Reading a nanobody interface with a YCII-related protein

The target is a YCII-related domain-containing protein from the Terrabacteria group, and the sequence used may be one domain of it. Its binding site combines a helical stretch and neighbouring loops with several beta strands, offering both hydrophobic side chains and backbone groups that can form hydrogen bonds.

Target sequence: MLFMLIVKASKNSESGNFPDVNLIEAMNKYNENLINSGVRIMAKGLKPSSNGIRISYLKPGEKPVVTEGPFEEIQELIAGFIVIDVKSREEAIKWAMEMPDPQGYGEGQIELREFF

Starting nanobody (VHH): EVQLVESGGGLVQPGGSLRLSCAASGFSDFEKYNIHWVRRAPGKGEELVARIFPGSGITYYADSVKGRFTISADISKNTAYLQMNSLRVEDTAVYYCARSEANYLFVFDDDDYDHWGQGTLVTVSS

Predicted structure:
């Protein structure tokens, strides 16, 4: 079963600021555990939303509207993701619960979503 | 202009040692980039040998070199090093230094070397 662990953005990740060494090491260990367990399919970080655009389809039959970043709804933005292949939804939740705070300082949020 | 300059290659007998250097210039914040050693040998593809994130000191080694090679960095000199001990004939290759942007959430994504050095030849033969 394929799931996506979606790491939400923070003010620091949107500003391009690096977290402290302890967070980097904790996330590295978490990712090593995923790899060694054979469940990690892919992991990528995303650049801040200042590098992004939105394409919005606001009215049927009309051209979409293009908006350049940065975007203000920071907790709605994505900083990165992990795709995992696990045996059950319960295993996916277990891996989600094991992730250290990916933004640090109680600022992180992750969203667990299943693929079709 | 970003530059990576490798040095320290040469001819060595099996069981010998070499130390490679990668001097980086043309960019700031050296400690915020991943530095990689990648090798290419005749009849073999490209192999990631080792990498370091100088900002934290976190490292990675290929299984083929674990226990024999040590990667390090000196942030004050913008330089990364590869200490190669107990060299084998199979280690013969051109060794490249490469840079990538750090992904601190998922340290060491494998794919996006944005700059490469010209390489230094290491030959291990009796």
């Amino acid at each position: 079963m394929l799931f996506m662990l979606i790491v939400k953005a923070s003010k620091n990740s949107e500003s391009g600021n690096f977290p402290d060494v302890n967070l980097i090491e904790a996330m590295n260990k978490y990712n090593e555990n995923l790899i060694n367990s054979g469940v990690r399919i892919m992991a990528k970080g995303l650049k801040p939303s200042s590098n992004g655009i939105r394409i919005s389809y606001l009215k049927p039959g009309e051209k979409p509207v293009v908006t350049e970043g940065p975007f203000e709804e920071i907790q709605e933005l994505i900083a990165g993701f992990i795709v995992i292949d696990v045996k059950s939804r319960e295993e996916a939740i277990k891996w989600a619960m094991e992730m250290p705070d990916p933004q640090g300082y109680g600022e992180g949020q992750i969203e667990l979503r299943e693929f079709f | 202009e970003v530059q990576l300059v490798e040095s320290g290659g040469g001819l060595v007998q099996p069981g010998g040692s070499l130390r490679l250097s990668c001097a980086a210039s043309g960019f700031s914040d050296f400690e915020k980039y991943n530095i990689h050693w990648v090798r290419r040998a005749p009849g073999k593809g490209e192999e990631l040998v080792a990498r370091i994130f100088p900002g934290s000191g976190i490292t990675y080694y290929a299984d083929s070199v674990k226990g024999r090679f040590t990667i390090s960095a000196d942030i004050s000199k913008n330089t990364a090093y590869l200490q190669m001990n107990s060299l084998r004939v199979e280690d013969t290759a051109v060794y490249y230094c490469a840079r990538s942007e750090a992904n601190y959430l998922f340290v060491f994504d494998d794919d996006d070397y944005d700059h490469w050095g010209q390489g230094t030849l290491v030959t291990v033969s009796s």

Residues are numbered sequentially along each chain, not by an antibody scheme. At the start, the binder's CDR1 loop meets target F18, while CDR2 lies along the target from F18 to N28. CDR3 reaches from this region across to the strands. All structures and outcomes here come from computation, so each gain or loss in binding is a prediction that has not been measured.

Each mutant is compared with the parent, meaning the best design so far.

1. Problem: What does Y104G in CDR3 do? Solution: The mutant is predicted to bind worse. The parent's tyrosine rests against target P19 and I24, whereas the glycine mutant cannot be placed on the target with confidence. Losing the ring and loosening the loop may both contribute. The starting design remains the parent.

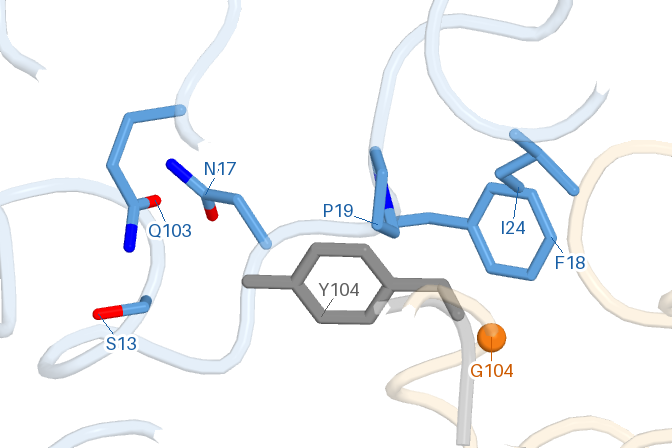
Y104G near target F18, P19 and I24, with the old side chain in gray, the new residue in orange and the target's residues in blue. Throughout, dashed lines are the polar contacts of just the one model drawn; only those that persist from model to model count as bonds in the text.

2. Problem: How does N103H in CDR3 fare? Solution: Predicted affinity rises. Asparagine only grazes target K44 and G45, while histidine sits against G45 and hydrogen bonds to the backbone of L46 and A79. Its ring probably holds polar atoms where these strands can use them. Binder Y104 also gains target Q103, although binder F106 loses G80 and F81. N103H is carried forward.

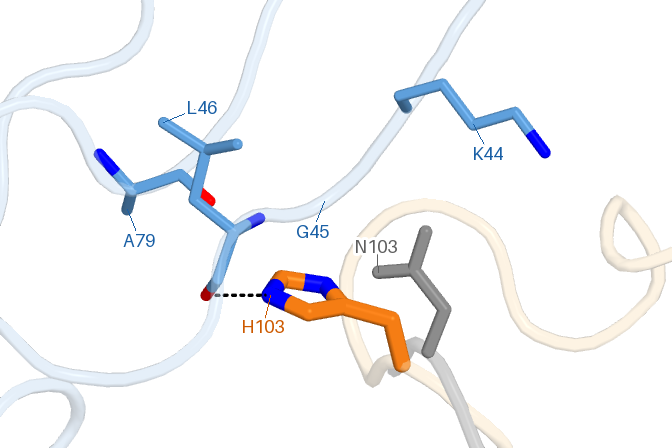
N103H beside target K44, G45, L46 and A79.

3. Problem: What follows from F108G in CDR3? Solution: This mutant is predicted to bind far worse. The phenylalanine has only a marginal contact with target N28, so its contacts do not explain the size of the effect, and the mutant has no reliable bound model to inspect. The parent keeps F108.

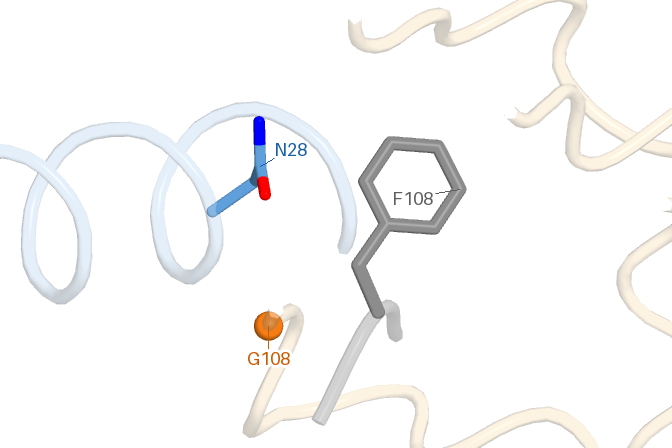
F108G laid onto the earlier design's pose, with target N28.

4. Problem: Does S56A in CDR2 change anything? Solution: The mutation is computed to be favorable. Serine leans on target V21, whereas alanine only brushes V21, I24 and E25. In CDR3, F106 regains target G80 and D109 gains a backbone hydrogen bond with target K44, while V107 loses target N28. Dropping a hydroxyl may suit the partly hydrophobic helix face, though the local contacts give no clear reason. S56A joins N103H in the parent.

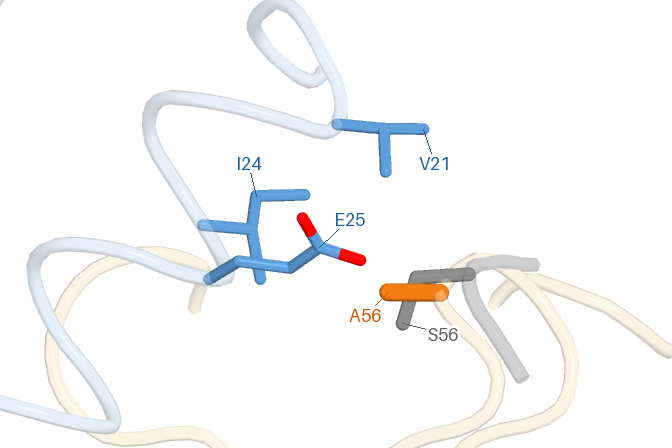
S56A with target V21, I24 and E25.

5. Problem: What is the effect of Y104T in CDR3? Solution: Predicted affinity falls sharply. In this parent the tyrosine touches target S13, F18, P19 and I24 and hydrogen bonds to Q103. Threonine keeps only P19, and seems too short to span the site despite having its own hydroxyl. Binder F106 also loses target N31, and binder D109 its bond with K44. Tyrosine stays.

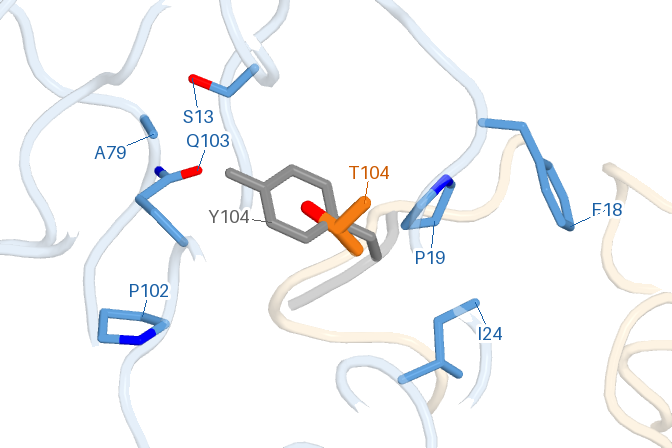
Y104T among target S13, F18, P19, I24 and Q103.

6. Problem: What does F108G do now that the parent carries S56A? Solution: Predicted binding is about the same. Here phenylalanine has no consistent partner, and glycine just skims target N28. Binder V107 picks up target I24, while binder Y104, L105 and F106 lose I24, A79 and G80 respectively. These shifts do not explain the contrast with mutant 3, so the role of this position is uncertain. The parent is unchanged.

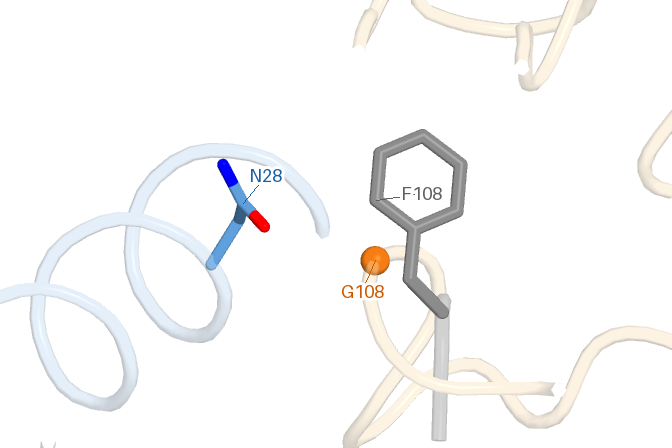
F108G next to target N28.

7. Problem: How does F53L in CDR2 turn out? Solution: It is expected to hurt a great deal. Phenylalanine bridges target F18 and I24, but leucine reaches only F18. Binder Y104 loses both of those residues too, and binder F106 loses target N31. The ring may help organize a cluster shared by CDR2 and CDR3 in a way that a smaller hydrophobic group cannot. F53 is retained.

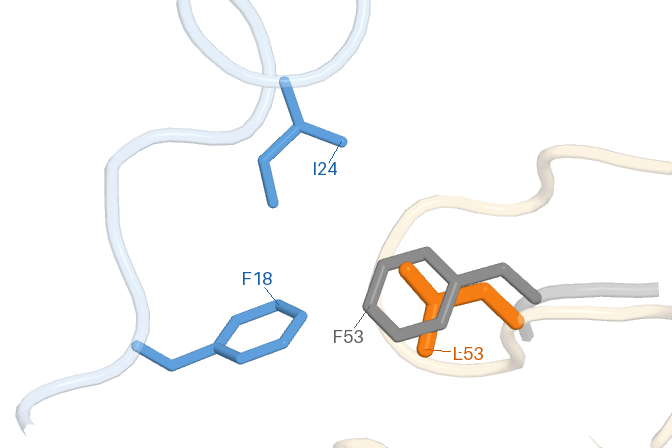
F53L with target F18 and I24.

8. Problem: What happens with K32F/G55Y, in CDR1 and CDR2? Solution: The double mutant is predicted to bind better. Position 32 contacts target F18 as either lysine or phenylalanine. At 55, glycine hardly reaches target V21, whereas tyrosine lies against V21 and I24 and hydrogen bonds to the backbone of P19. Both rings plausibly suit this hydrophobic patch, but their contributions cannot be separated here. Both enter the parent.

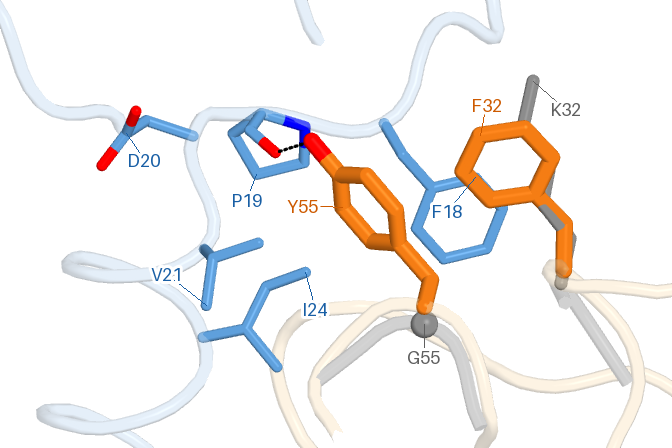
K32F/G55Y with target F18, P19, V21 and I24.

9. Problem: What comes of F32K/D110P, in CDR1 and CDR3? Solution: The pair is computed to be unfavorable. The restored lysine still meets target F18, and proline gives up aspartate's faint contact with K44. Binder Y55 gains target F18, but H103 loses its bond to target L46, and binder Y104 and L105 lose Q103 and A79 respectively. Proline may distort CDR3, or the ring at 32 may be missed. Neither mutation is kept.

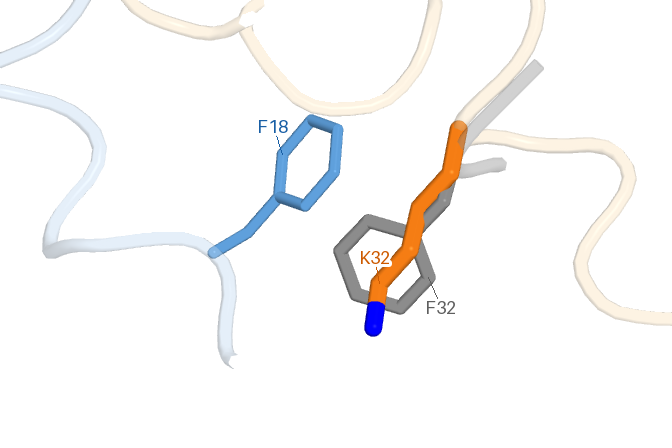
F32K beside target F18.

10. Problem: How does Y104F in CDR3 compare? Solution: Predicted affinity falls. Phenylalanine still touches target S13, F18, P19 and Q103, but the hydrogen bond to Q103 and the contact with I24 are gone. Binder L105 also loses target M27. Since the side chains differ only by a hydroxyl, that group probably helps anchor the ring. The parent keeps tyrosine.

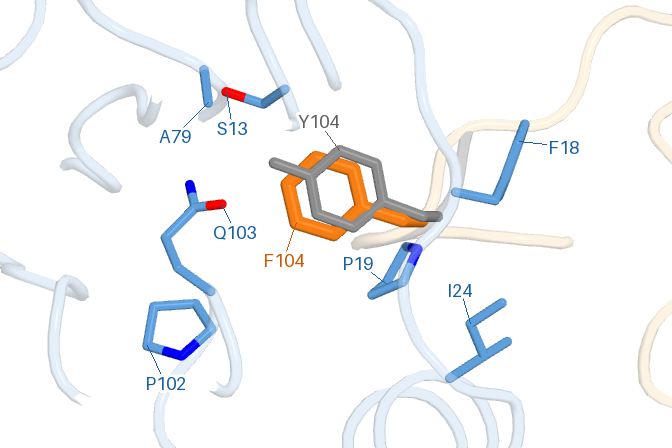
Y104F among target S13, F18, P19, I24 and Q103.

11. Problem: What does I58T in CDR2 bring? Solution: The mutant is predicted to bind much worse. Isoleucine lies along the target helix at I24, E25 and N28. Threonine holds E25 and N28 but loses I24, and binder Y104 loses its packing against target Q103. A smaller, more polar side chain probably covers this helix face poorly. I58 stays.

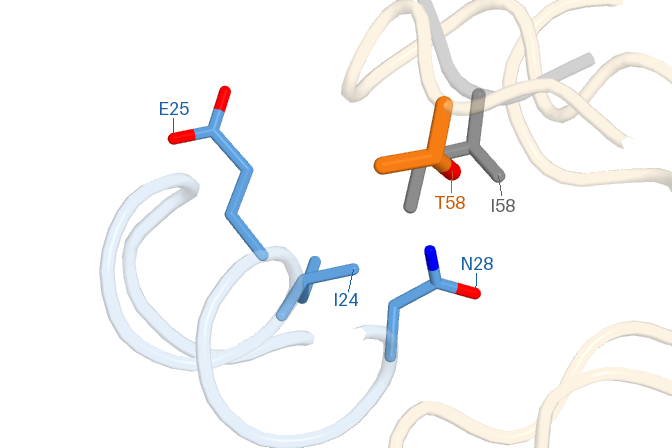
I58T with target I24, E25 and N28.

12. Problem: How does the CDR3 pair H103K/L105S fare? Solution: It is computed to be strongly unfavorable. Lysine lacks histidine's bonds to the target backbone at L46 and A79. Leucine had nestled among target V7, M27, A79 and P102, with a backbone hydrogen bond to N31, while serine makes only glancing contacts. Binder F106 shifts from target N31 and A43 toward V7 and A79. Either the polar or the hydrophobic loss could dominate, and the parent stands.

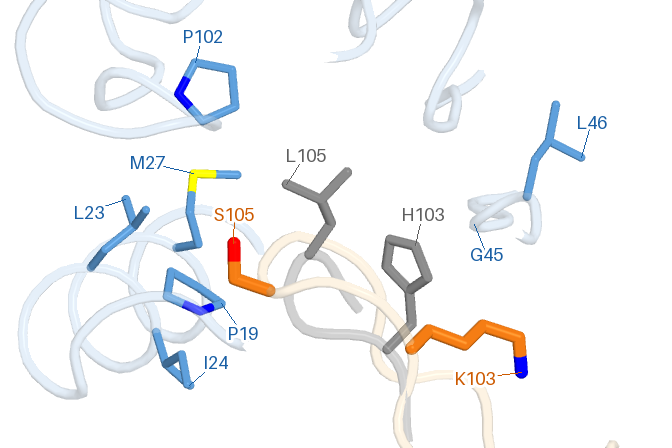
H103K/L105S with target P19, M27, G45, L46 and P102.

13. Problem: What is the result of Y55I in CDR2? Solution: Predicted affinity falls steeply. Tyrosine's hydrogen bond to the target P19 backbone and its fit against V21 and I24 give way to a light touch on V21. Binder Y104 also stops packing against target Q103. Hydrophobicity alone appears insufficient without tyrosine's reach and polar tip. Y55 remains.

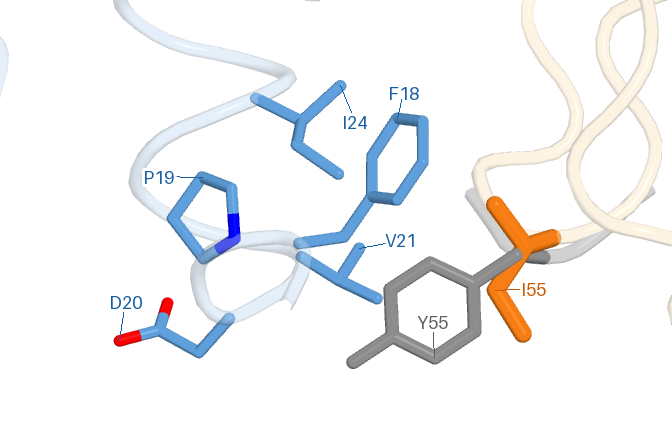
Y55I near target P19, V21 and I24.

14. Problem: What does I58L in CDR2 do? Solution: It is computed to be roughly neutral. Leucine keeps target N28 but loses I24 and E25. Losing I24 is therefore unlikely to explain the threonine result by itself, and hydrophobic bulk may matter more than any particular contact. With no clear gain, the parent keeps isoleucine.

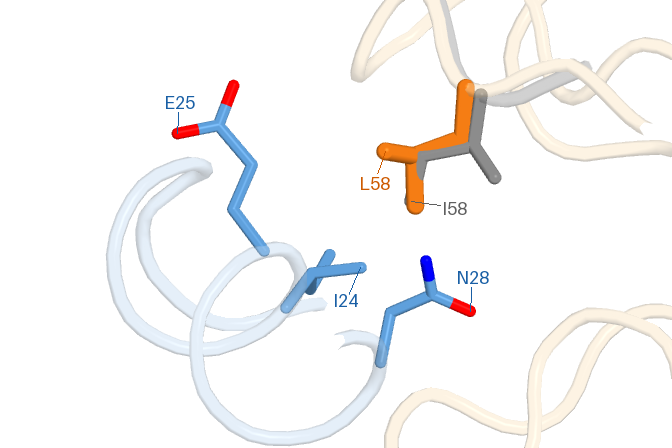
I58L with target I24, E25 and N28.

15. Problem: How does Y104W in CDR3 turn out? Solution: The mutation is expected to hurt. Tryptophan keeps target S13, F18, P19 and I24, adds L23, and exchanges the hydrogen bond to Q103 for one to the P102 backbone. Next door, however, binder H103 loses its bonds to target L46 and A79. The larger ring may fit at its neighbour's expense, and it is not adopted.

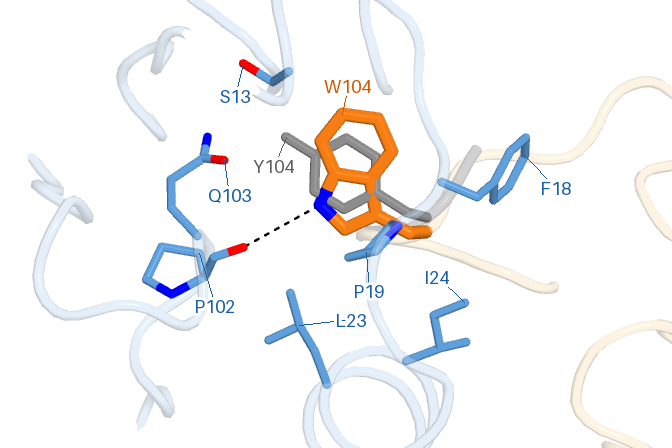
Y104W among target F18, P19, L23, I24, P102 and Q103.

16. Problem: What follows from F53N/D109Q, in CDR2 and CDR3? Solution: This mutant is predicted to bind worse. Asparagine finds no lasting partner where phenylalanine met target F18 and I24. At 109, a salt bridge with target R40 gives way to a hydrogen bond to the G45 backbone. Binder Y104 loses target F18, while binder Y55 and V107 gain F18 and I24 respectively. Mutant 7 makes the missing ring a plausible cause, but neither mutation is isolated, and neither is kept.

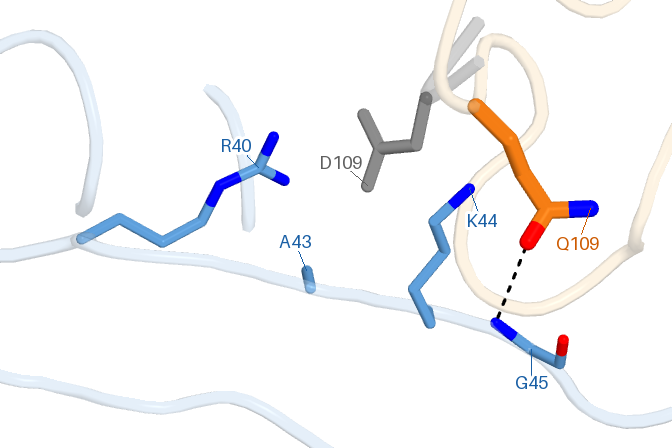
D109Q with target R40, A43, K44 and G45.

17. Problem: What happens with H103Y/F106K in CDR3? Solution: Predicted affinity falls a long way. Tyrosine still rests on target G45 but lacks histidine's bonds to L46 and A79. Lysine keeps target A43 and K44 while losing N31, G45 and I82, and its positive charge may sit poorly near K44. Binder Y104 and L105 lose contacts as well. The blame cannot be divided between the mutations, and the parent is retained.

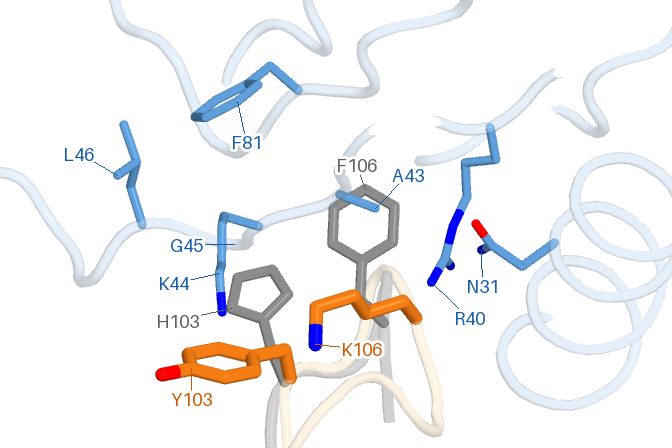
H103Y/F106K with target N31, A43, K44, G45 and L46.

The best design overall is mutant 8, which carries K32F/G55Y/S56A/N103H. It is predicted to bind far better than the start, with moderate confidence in the modelled interface.

Final sequence: EVQLVESGGGLVQPGGSLRLSCAASGFSDFEFYNIHWVRRAPGKGEELVARIFPYAGITYYADSVKGRFTISADISKNTAYLQMNSLRVEDTAVYYCARSEAHYLFVFDDDDYDHWGQGTLVTVSS

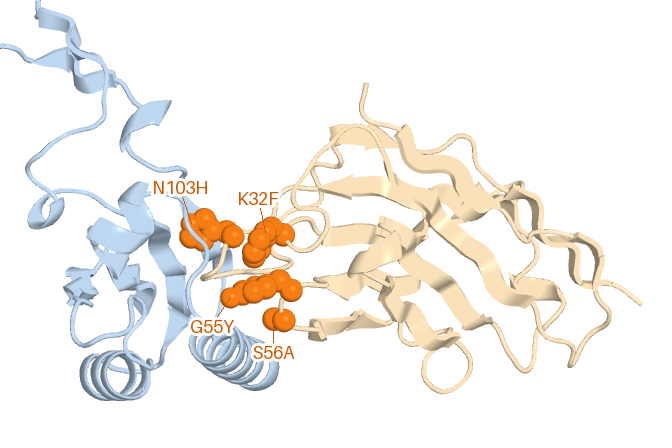
The whole final complex, with the target in pale blue, the binder in pale orange and the side chains that differ from the start as orange spheres.

So what does this target want from a binder? Around target F18, P19, V21 and I24, the predictions favor aromatic side chains: phenylalanine at binder position 53 and tyrosines at 55 and 104, where each tyrosine combines packing with a hydrogen bond. Binder F32 joins this patch, though it is never tested alone. Along the target helix, they favor alanine over serine at 56, and isoleucine or leucine at 58.

Toward the strands, the predictions favor histidine at binder position 103, bonded to the backbone of target L46 and A79. Binder L105 and F106 supply hydrophobic contact nearby, although both are changed only in double mutants. Binder E101 and D109 form modelled salt bridges with target K47 and R40, whose separate value is untested.

The changes to avoid, by these predictions, are trading the rings at 53, 55 or 104 for smaller side chains, removing the hydroxyl or enlarging the ring at 104, and placing a small polar residue at 58. Glycine at 108 is a risk with no predicted reward, and any CDR3 change that costs H103 its hydrogen bonds deserves caution.